# Substitutions in a nanobody against a Neisseria DUF4878 protein

The target is a DUF4878 domain-containing protein from Neisseria.

Target sequence: MRILSKSLSTLAVMMLVACSGHSPEDTAKDFTQKSYEGDAEAVIAMIHFPDQEKNKPGVEDMLNGKVKAAVSQQKAYADEYGGIDEISADPAVISGENNDAAQVEVHIRFKQGETKDDNVRLIKTDDGWKVRL

Starting nanobody, numbered sequentially along the chain: QVQLQESGGGLVQAGGSLRLSCAASGNTSSIYTTGWYRQAPGKEREFVASITSDGKTLYADSVKGRFTISRDNAKNTVYLQMNSLKPEDTAVYYCAVALNEGTNGILAWLYWGQGTQVTVSS

Predicted complex (target, then binder):
């Protein structure tokens, strides 16, 4: 098999690596799941903080506190409906001049049958896709 | 582009009641959800209650049955009625709004008020 077969294998490997949370769809699903599970540390790790926010003293701690508060609300919501049953995502809508912005619609079903749709905004960074606040 | 002003805090004895108000001004047509959060000394800020623009409410377990959130759309004001107050409810109470831009749960809390102190004495 020639270069074409190796190119297909390389693309498949890149797709497999993206399945560990690198694609915008996987990132949006992971973000959503961790939010409703109340895993604030995992959620914070998925968020893109602009450089100007990161450089100000105390701003990161304040933003982390606000994220923890929001995640506690998401967990309370999920608990009201018995926890998550299923999460799925539509194909990402890619935009931006460098294809570095995405929006992903995430569909959640809770164990008690309630459903919710969230739209997750993402930006591609050197560390992969991150949630854009 | 949205400003929030909390009011109604104060000192109250255990078992008493208070009503907090969160008045919104500025570009209020984009508000999708308004929520109340609280922070006690030395603790993390935590969710208390929220109400969506279509009236759906959510409460933390610690306040269910004691607190009621409501909205007056004509005044762009959200209320938190707090009944059967306990010393454990002592905190600074913040309101926050989620705008209808990109519906990320965490993005939804871009605008916060300055807080109002609630002190419940035993």
């Amino acid at each position: 098999m020639r270069i074409l077969s190796k190119s297909l294998s390389t693309l498949a490997v890149m797709m497999l690596v993206a399945c560990s949370g690198h694609s915008p769809e996987d990132t949006a699903k992971d973000f959503t799941q961790k939010s409703y599970e109340g895993d604030a540390e995992a959620v914070i790790a998925m968020i893109h903080f602009p450089d100007q926010e990161k450089n100000k003293p105390g701003v990161e701690d304040m933003l982390n506190g606000k994220v923890k508060a929001a995640v506690s609300q998401q967990k309370a919501y999920a608990d009201e409906y018995g926890g998550i049953d299923e999460i799925s995502a539509d194909p990402a809508v890619i935009s931006g001049e460098n294809n570095d912005a995405a929006q992903v619609e995430v569909h959640i079903r809770f164990k008690q049958g309630e459903t919710k749709d969230d739209n997750v905004r993402l930006i591609k960074t050197d560390d992969g896709w991150k949630v854009r606040l | 582009q949205v400003q929030l002003q909390e009011s109604g805090g104060g000192l109250v004895q255990a078992g008493g009641s208070l009503r907090l108000s969160c008045a919104a001004s500025g570009n209020t047509s984009s508000i999708y959800t308004t929520g109340w959060y609280r922070q006690a000394p030395g603790k993390e800020r935590e969710f208390v209650a929220s109400i969506t623009s279509d009236g759906k409410t959510l409460y933390a377990d610690s306040v269910k049955g004691r607190f009621t959130i409501s909205r007056d759309n004509a005044k762009n004001t959200v209320y938190l009625q707090m009944n059967s107050l306990k010393p454990e409810d002592t905190a600074v109470y913040y309101c926050a709004v989620a705008l209808n831009e990109g519906t990320n749960g965490i993005l939804a809390w871009l605008y916060w008020g300055q807080g109002t102190q609630v002190t419940v004495s035993s």

Every structure and outcome described here is computed, and none has been measured.

1. The first candidate is T33V/G105T/L107F/A108G. In the starting nanobody, CDR3 residue L107 rests on target L133, T33 and G105 graze target Q73 and Q74, and A108 has no steady partner. Predicted affinity is lower, so the start remains the running best. The variant has no reliable pose, which leaves the cause open.

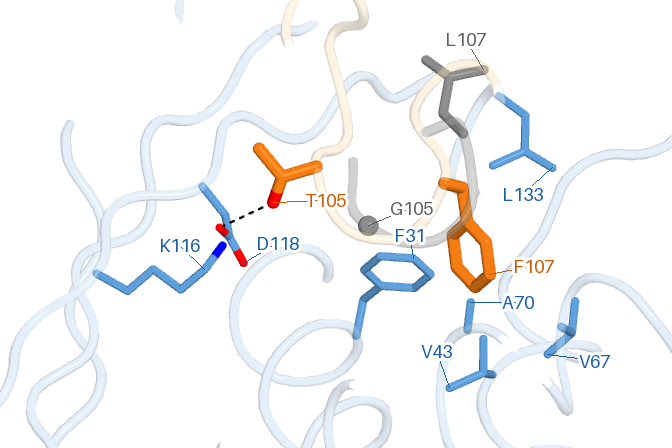
L107F and G105T near target F31, V67 and L133, with old side chains gray, new ones orange and target residues blue. Each close-up shows one of several predicted models, with close polar atoms joined by dashes; the text follows the consensus of the predictions, so the two can differ.

2. S50I/G105R/I106V/L107F again alters G105 and L107, along with S50, which hydrogen-bonds to target Q73, and I106, which lies against target F31 and A70. The calculation disfavors it. No dependable pose emerges, although isoleucine cannot supply serine's side-chain hydrogen bond, which may contribute.

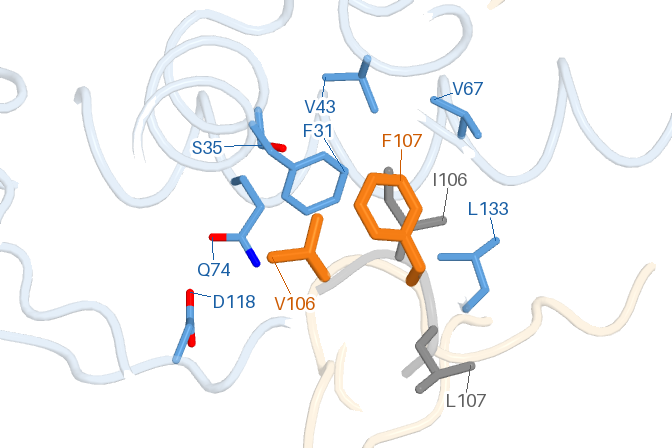
L107F and I106V with target F31, V67, Q74 and L133.

3. T103K/W109N replaces a CDR3 threonine that brushes target D118 and N119 and a tryptophan with no steady contact. This candidate is inferior by the score. Its placement is too uncertain to show whether the lysine reaches the target's aspartate.

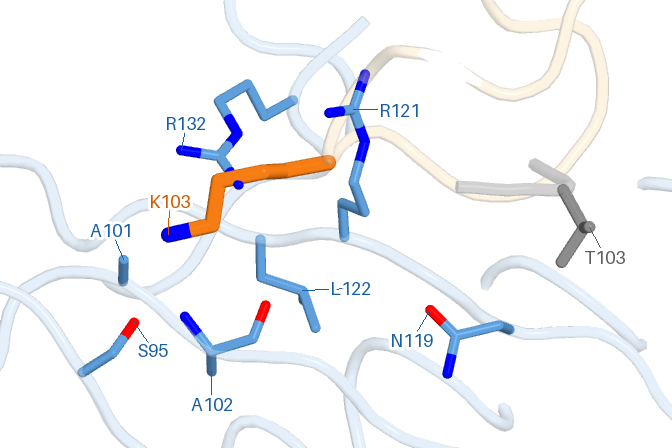
T103K laid onto the earlier pose, near target N119, R121 and R132.

4. In T33P/L58Y/G105S/I106L, the main contacts at stake are those of L58 with target A76 and Y77 and of I106 with target F31 and A70. The modelled interface deteriorates. With no trustworthy pose, the loss cannot be assigned to any one substitution.

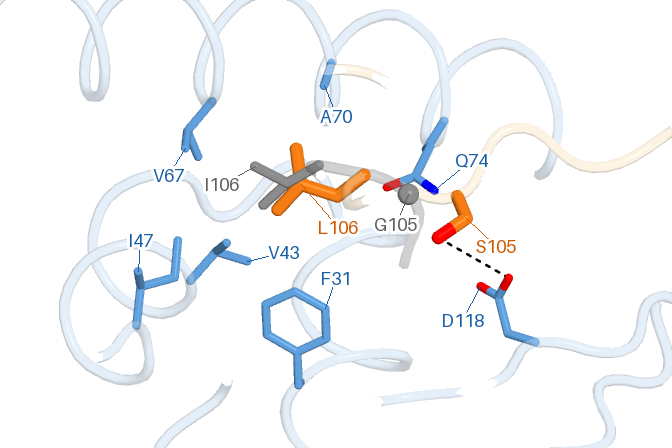
I106L and G105S beside target F31, A70 and Q74.

5. I106L/W109N swaps the isoleucine on target F31 and A70 for its isomer and replaces the unengaged tryptophan. It is expected to be a weaker binder. The pose is unresolved; side-chain branching at 106 or the tryptophan's influence on loop shape could each matter.

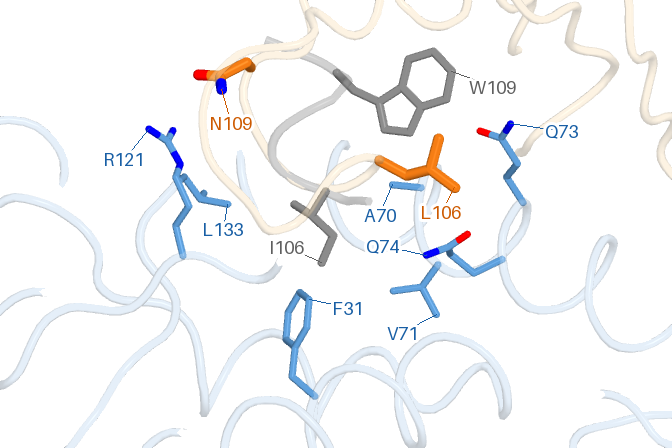
I106L and W109N laid onto the earlier pose, with target F31, A70 and L133.

6. K56F/I106V/L107Y/W109F changes K56, which skims target Y77, the unengaged W109, and the aliphatic pair covering target F31, A70 and L133. Predicted affinity falls below that of the start. The model cannot place this variant with confidence, so contacts offer no explanation.

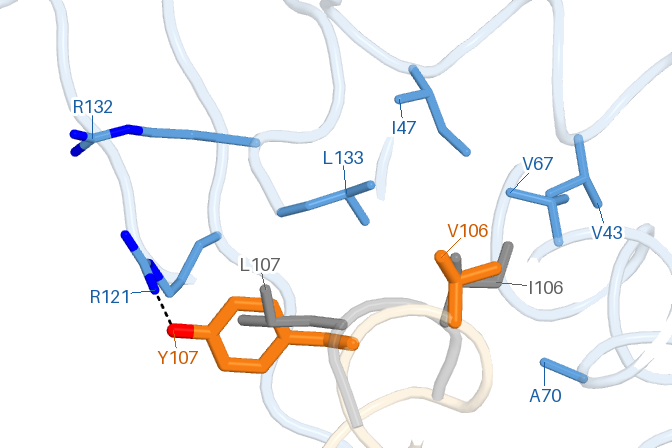
I106V and L107Y near target V67, A70 and L133.

7. G102K/A108G removes one glycine from CDR3 and introduces another. G102 lightly touches target N119 and R121, while A108 has no steady partner. The candidate is superior by the score and becomes the running best. K102 forms a salt bridge with target E105 and leans on target N119, and G108 grazes target L133. Nanobody Y37 and L107 also gain packing on target Q73 and A70, respectively. The charge pair is a plausible reason, but so is redistributed loop flexibility.

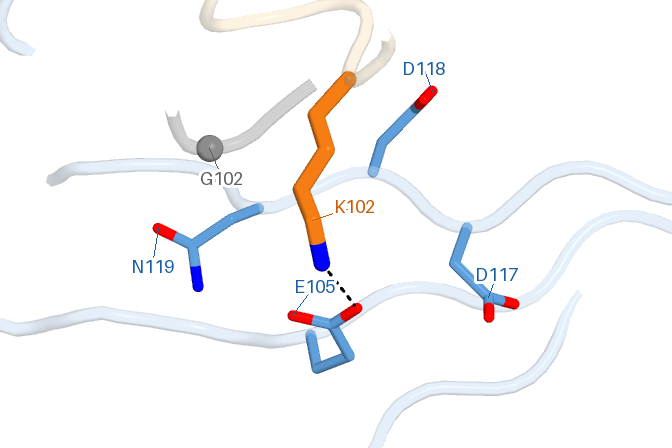
G102K with target E105 and N119, the old binder laid onto the new pose.

8. S29F/Y32K/D54G/W109M spans all three CDRs, at positions with no steady target contact. The modelled interface improves greatly, and these substitutions join G102K/A108G in the running best. The new residues make no steady contact either, but N104 now packs against target L133 and I106 against target Q74. The effect is probably indirect, perhaps through loop conformation, and no single substitution can be credited.

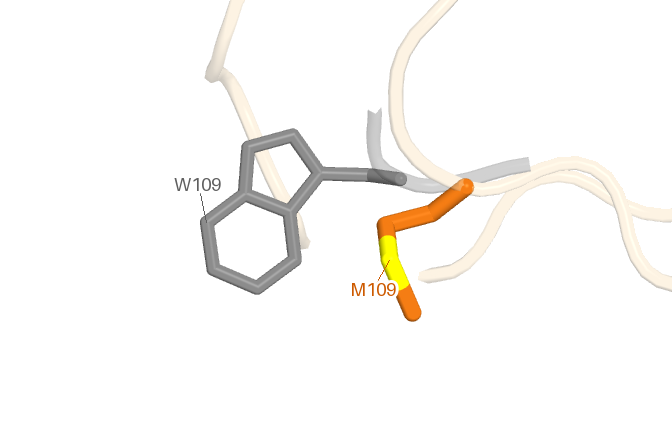
W109M, with no target residue close enough to be drawn.

9. Next comes S50L/K102Y/G105M/I106S. In the running best, I106 sits on target A70 and Q74, while the others make glancing contacts: S50 with target Q73, K102 with N119, and G105 with Q74, D118 and N119. Predicted affinity is far lower. The pose shifts, with M105 settling on target F31 and A70 and S106 only brushing target L133. L50 meets target Q73, but Y102 has no partner, and N104 loses its hydrogen bonds to the backbone of target R121 and R132. Moving the hydrophobic side chain from 106 to 105 may pull the loop out of register.

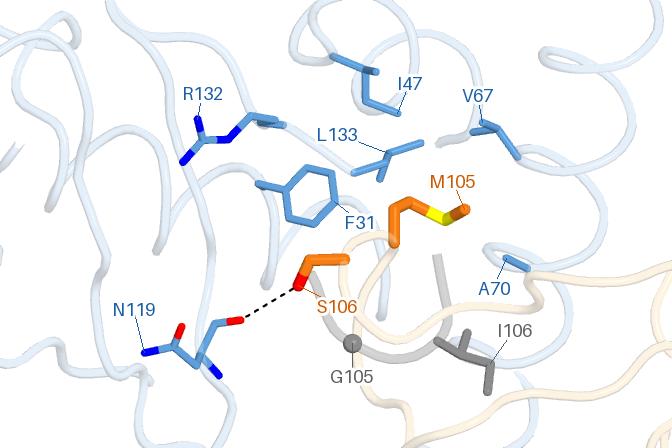
G105M and I106S near target F31, A70 and L133, the old binder laid onto the new pose.

10. K32Y/K56R restores the original tyrosine in CDR1 and exchanges one positive residue for another in CDR2. Neither lysine steadily contacts the target. The calculation strongly disfavors the pair. No reliable pose remains, and the contacts do not account for so large a loss.

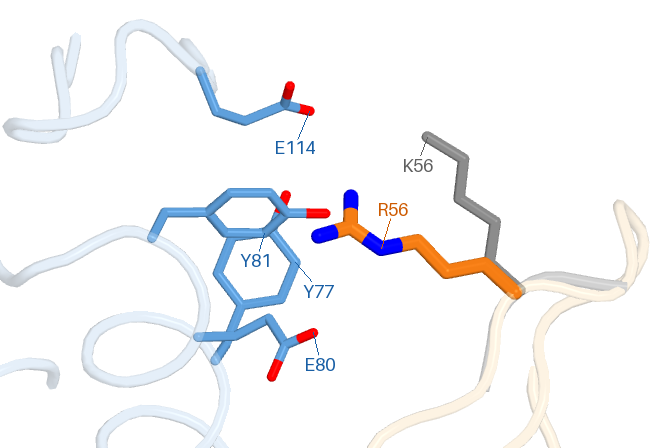
K56R laid onto the earlier pose, near target Y77, E80 and Y81.

11. N104D/G105Y/I106T/L110T replaces the asparagine that hydrogen-bonds to the backbone of target N119, R121 and R132, its neighbours G105 and I106 near target Q74, and L110, which skims target A70. The candidate is far inferior by the score. Y105 lodges against target F31, S35 and Q74, and T106 moves to target L133. D104 and T110 have no steady contact, and L107 leaves target F31 and V67. Aspartate lacks asparagine's amide donor, and the bulky tyrosine may displace the leucine.

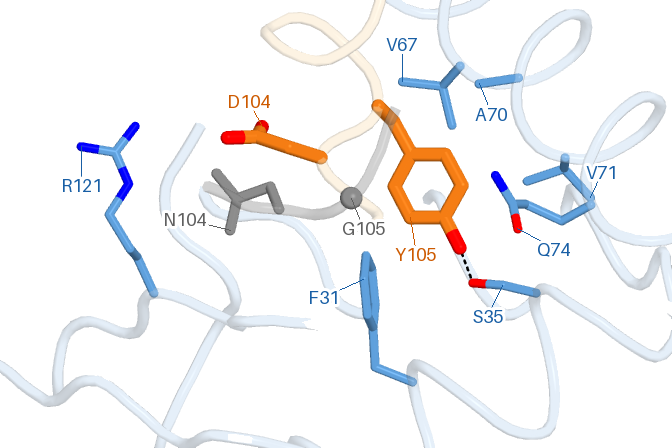
G105Y and N104D with target F31, S35, Q74 and R121, the old binder laid onto the new pose.

12. S50A/L58T/G105D/I106N changes the lightly engaged S50 and G105 and two packing residues: L58, on target A76, Y77 and E80, and I106, on target A70 and Q74. A much weaker binder is expected. The pose is uncertain, but polar replacements plausibly suit these largely nonpolar contacts poorly.

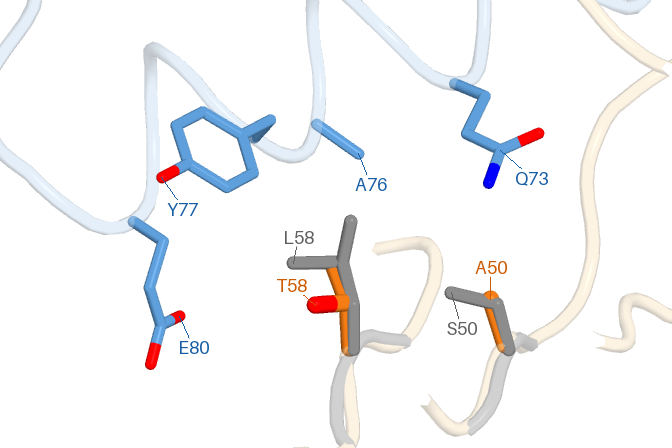
L58T and S50A laid onto the earlier pose, with target Q73, A76, Y77 and E80.

13. L58A/N104Q shortens the leucine on the target helix and lengthens the asparagine bonded to the target backbone. The modelled interface deteriorates. A58 retains only target A76. Q104 keeps the bonds to target R121 and R132 and adds packing that includes target V120 and V131, but loses the main-chain bond to target N119. Framework residues Y37, E44 and R45 also lose packing, so the gains around the glutamine may come at the cost of fit along the helix.

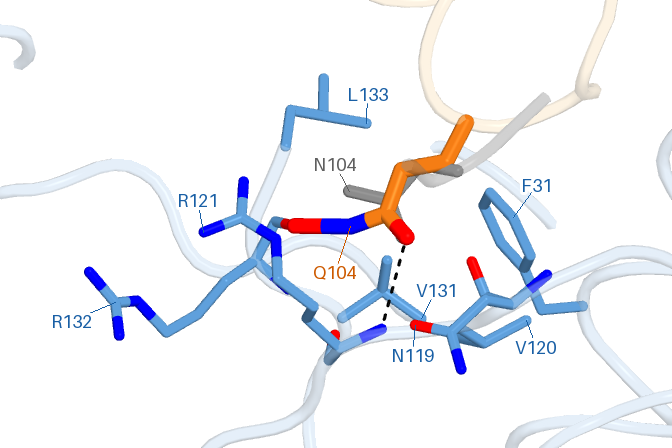
N104Q among target N119, V120, R121, V131, R132 and L133.

14. T103H/N104E alters the same asparagine together with T103, which rests on target R121. Predicted affinity is lower. H103 lies against target D118, E104 finds no steady partner, and L107 trades target F31 and A70 for L133. Both acids tried at 104 disengage while both amides hold on, suggesting that this stretch of target backbone needs a hydrogen-bond donor.

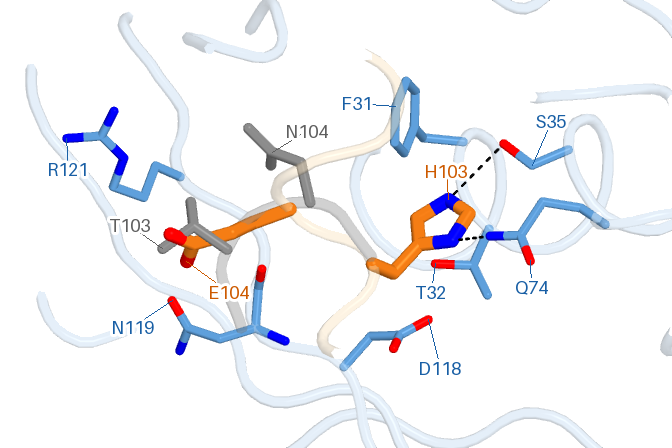
N104E and T103H near target D118, N119 and R121.

15. K32Y/I106V replaces the unengaged CDR1 lysine and trims a methyl group from the isoleucine on target A70 and Q74. The calculation disfavors it heavily. V106 keeps both partners, and N104 loses its packing on target L133, a small change for such a decline. Both candidates containing K32Y fare much worse, hinting at an indirect role for K32, though neither isolates it.

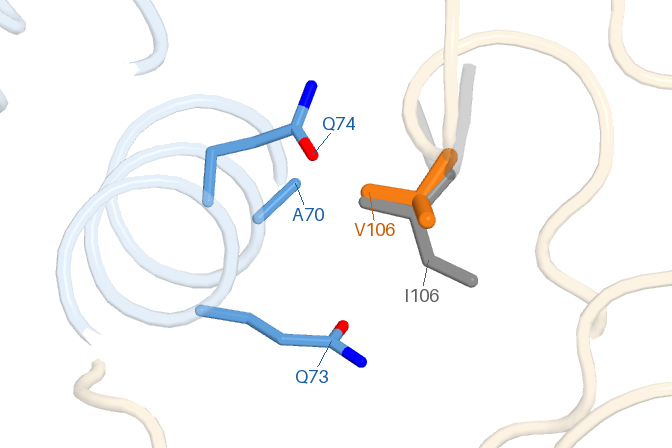
I106V beside target A70, Q73 and Q74.

16. L58N/K102R/L107I/L110F changes L58 on the target helix, L107 on target F31, V67 and A70, and K102 and L110, which graze target N119 and A70. It is expected to bind far more weakly. There is no dependable pose to inspect, but polarity at 58 or altered shape at 107 could disrupt nonpolar packing.

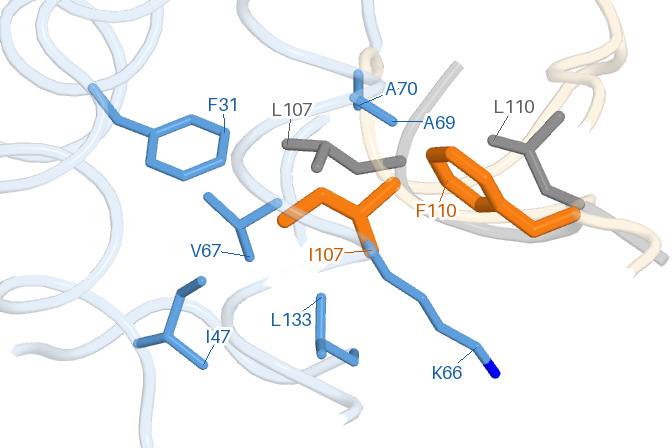
L107I and L110F with target F31, K66, V67 and A70.

17. L58F/T103D puts a ring in place of the leucine on target A76, Y77 and E80, and an acid in place of the threonine on target R121. The modelled interface deteriorates sharply. F58 exchanges target A76 for Y81, and D103 hydrogen-bonds to target N119. Target E80 pairs with nanobody K56 instead of K64, and L107 loses target V67. The new contacts apparently fail to make up for those displaced.

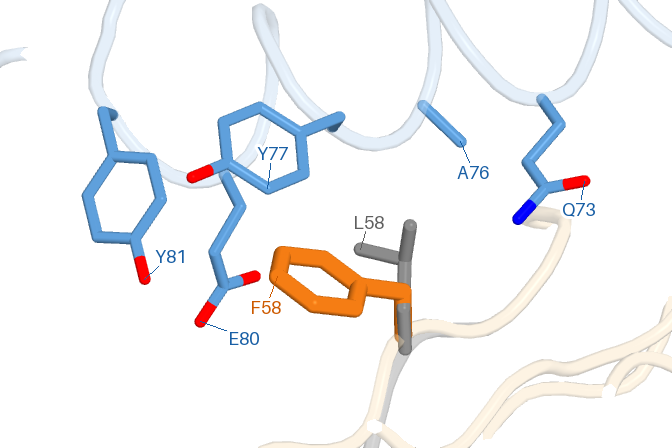
L58F with target A76, Y77, E80 and Y81.

The best design overall is candidate 8, which carries S29F/Y32K/D54G/G102K/A108G/W109M. Its predicted affinity is far higher than that of the start, and its interface is modelled with moderate confidence.

Final sequence: QVQLQESGGGLVQAGGSLRLSCAASGNTFSIKTTGWYRQAPGKEREFVASITSGGKTLYADSVKGRFTISRDNAKNTVYLQMNSLKPEDTAVYYCAVALNEKTNGILGMLYWGQGTQVTVSS

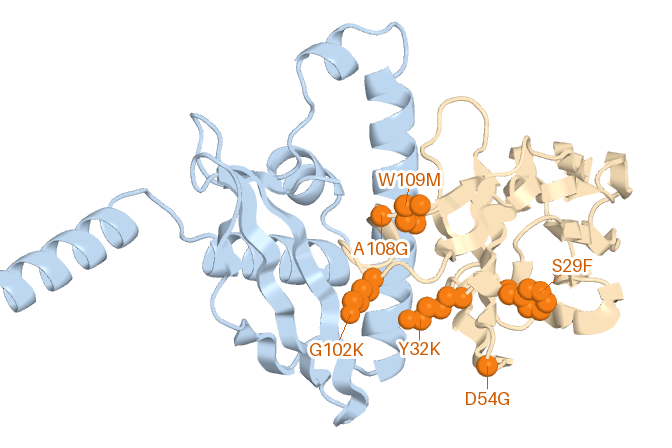
The final complex, with the target pale blue, the binder pale orange and side chains that differ from the start as orange spheres.

The predictions favor a binder that holds the target's helical face with its framework and CDR2. Aromatic Y37 and F47 cover target A69, S72, Q73 and A76, while R45 and W112 rest on target A69 and K66. E44 and K64 form salt bridges with target K68 and E80. These framework positions are never varied, so their importance is inferred from contacts alone. At 58, leucine appears to suit target A76, Y77 and E80, since every candidate with a smaller, polar or aromatic replacement is disfavored.

In CDR3, the predictions favor T103 against target R121, the short amide of N104 on the target backbone, glycine at 105, and aliphatic I106 and L107 over target F31, V67, A70 and Q74. They argue against acids at 104, added bulk at 105, polar residues at 106, aromatics at 107 and a return to tyrosine at 32, although each is tested only alongside other substitutions. The predicted gains come from keeping the central contacts and changing loop positions that initially touch the target little or not at all.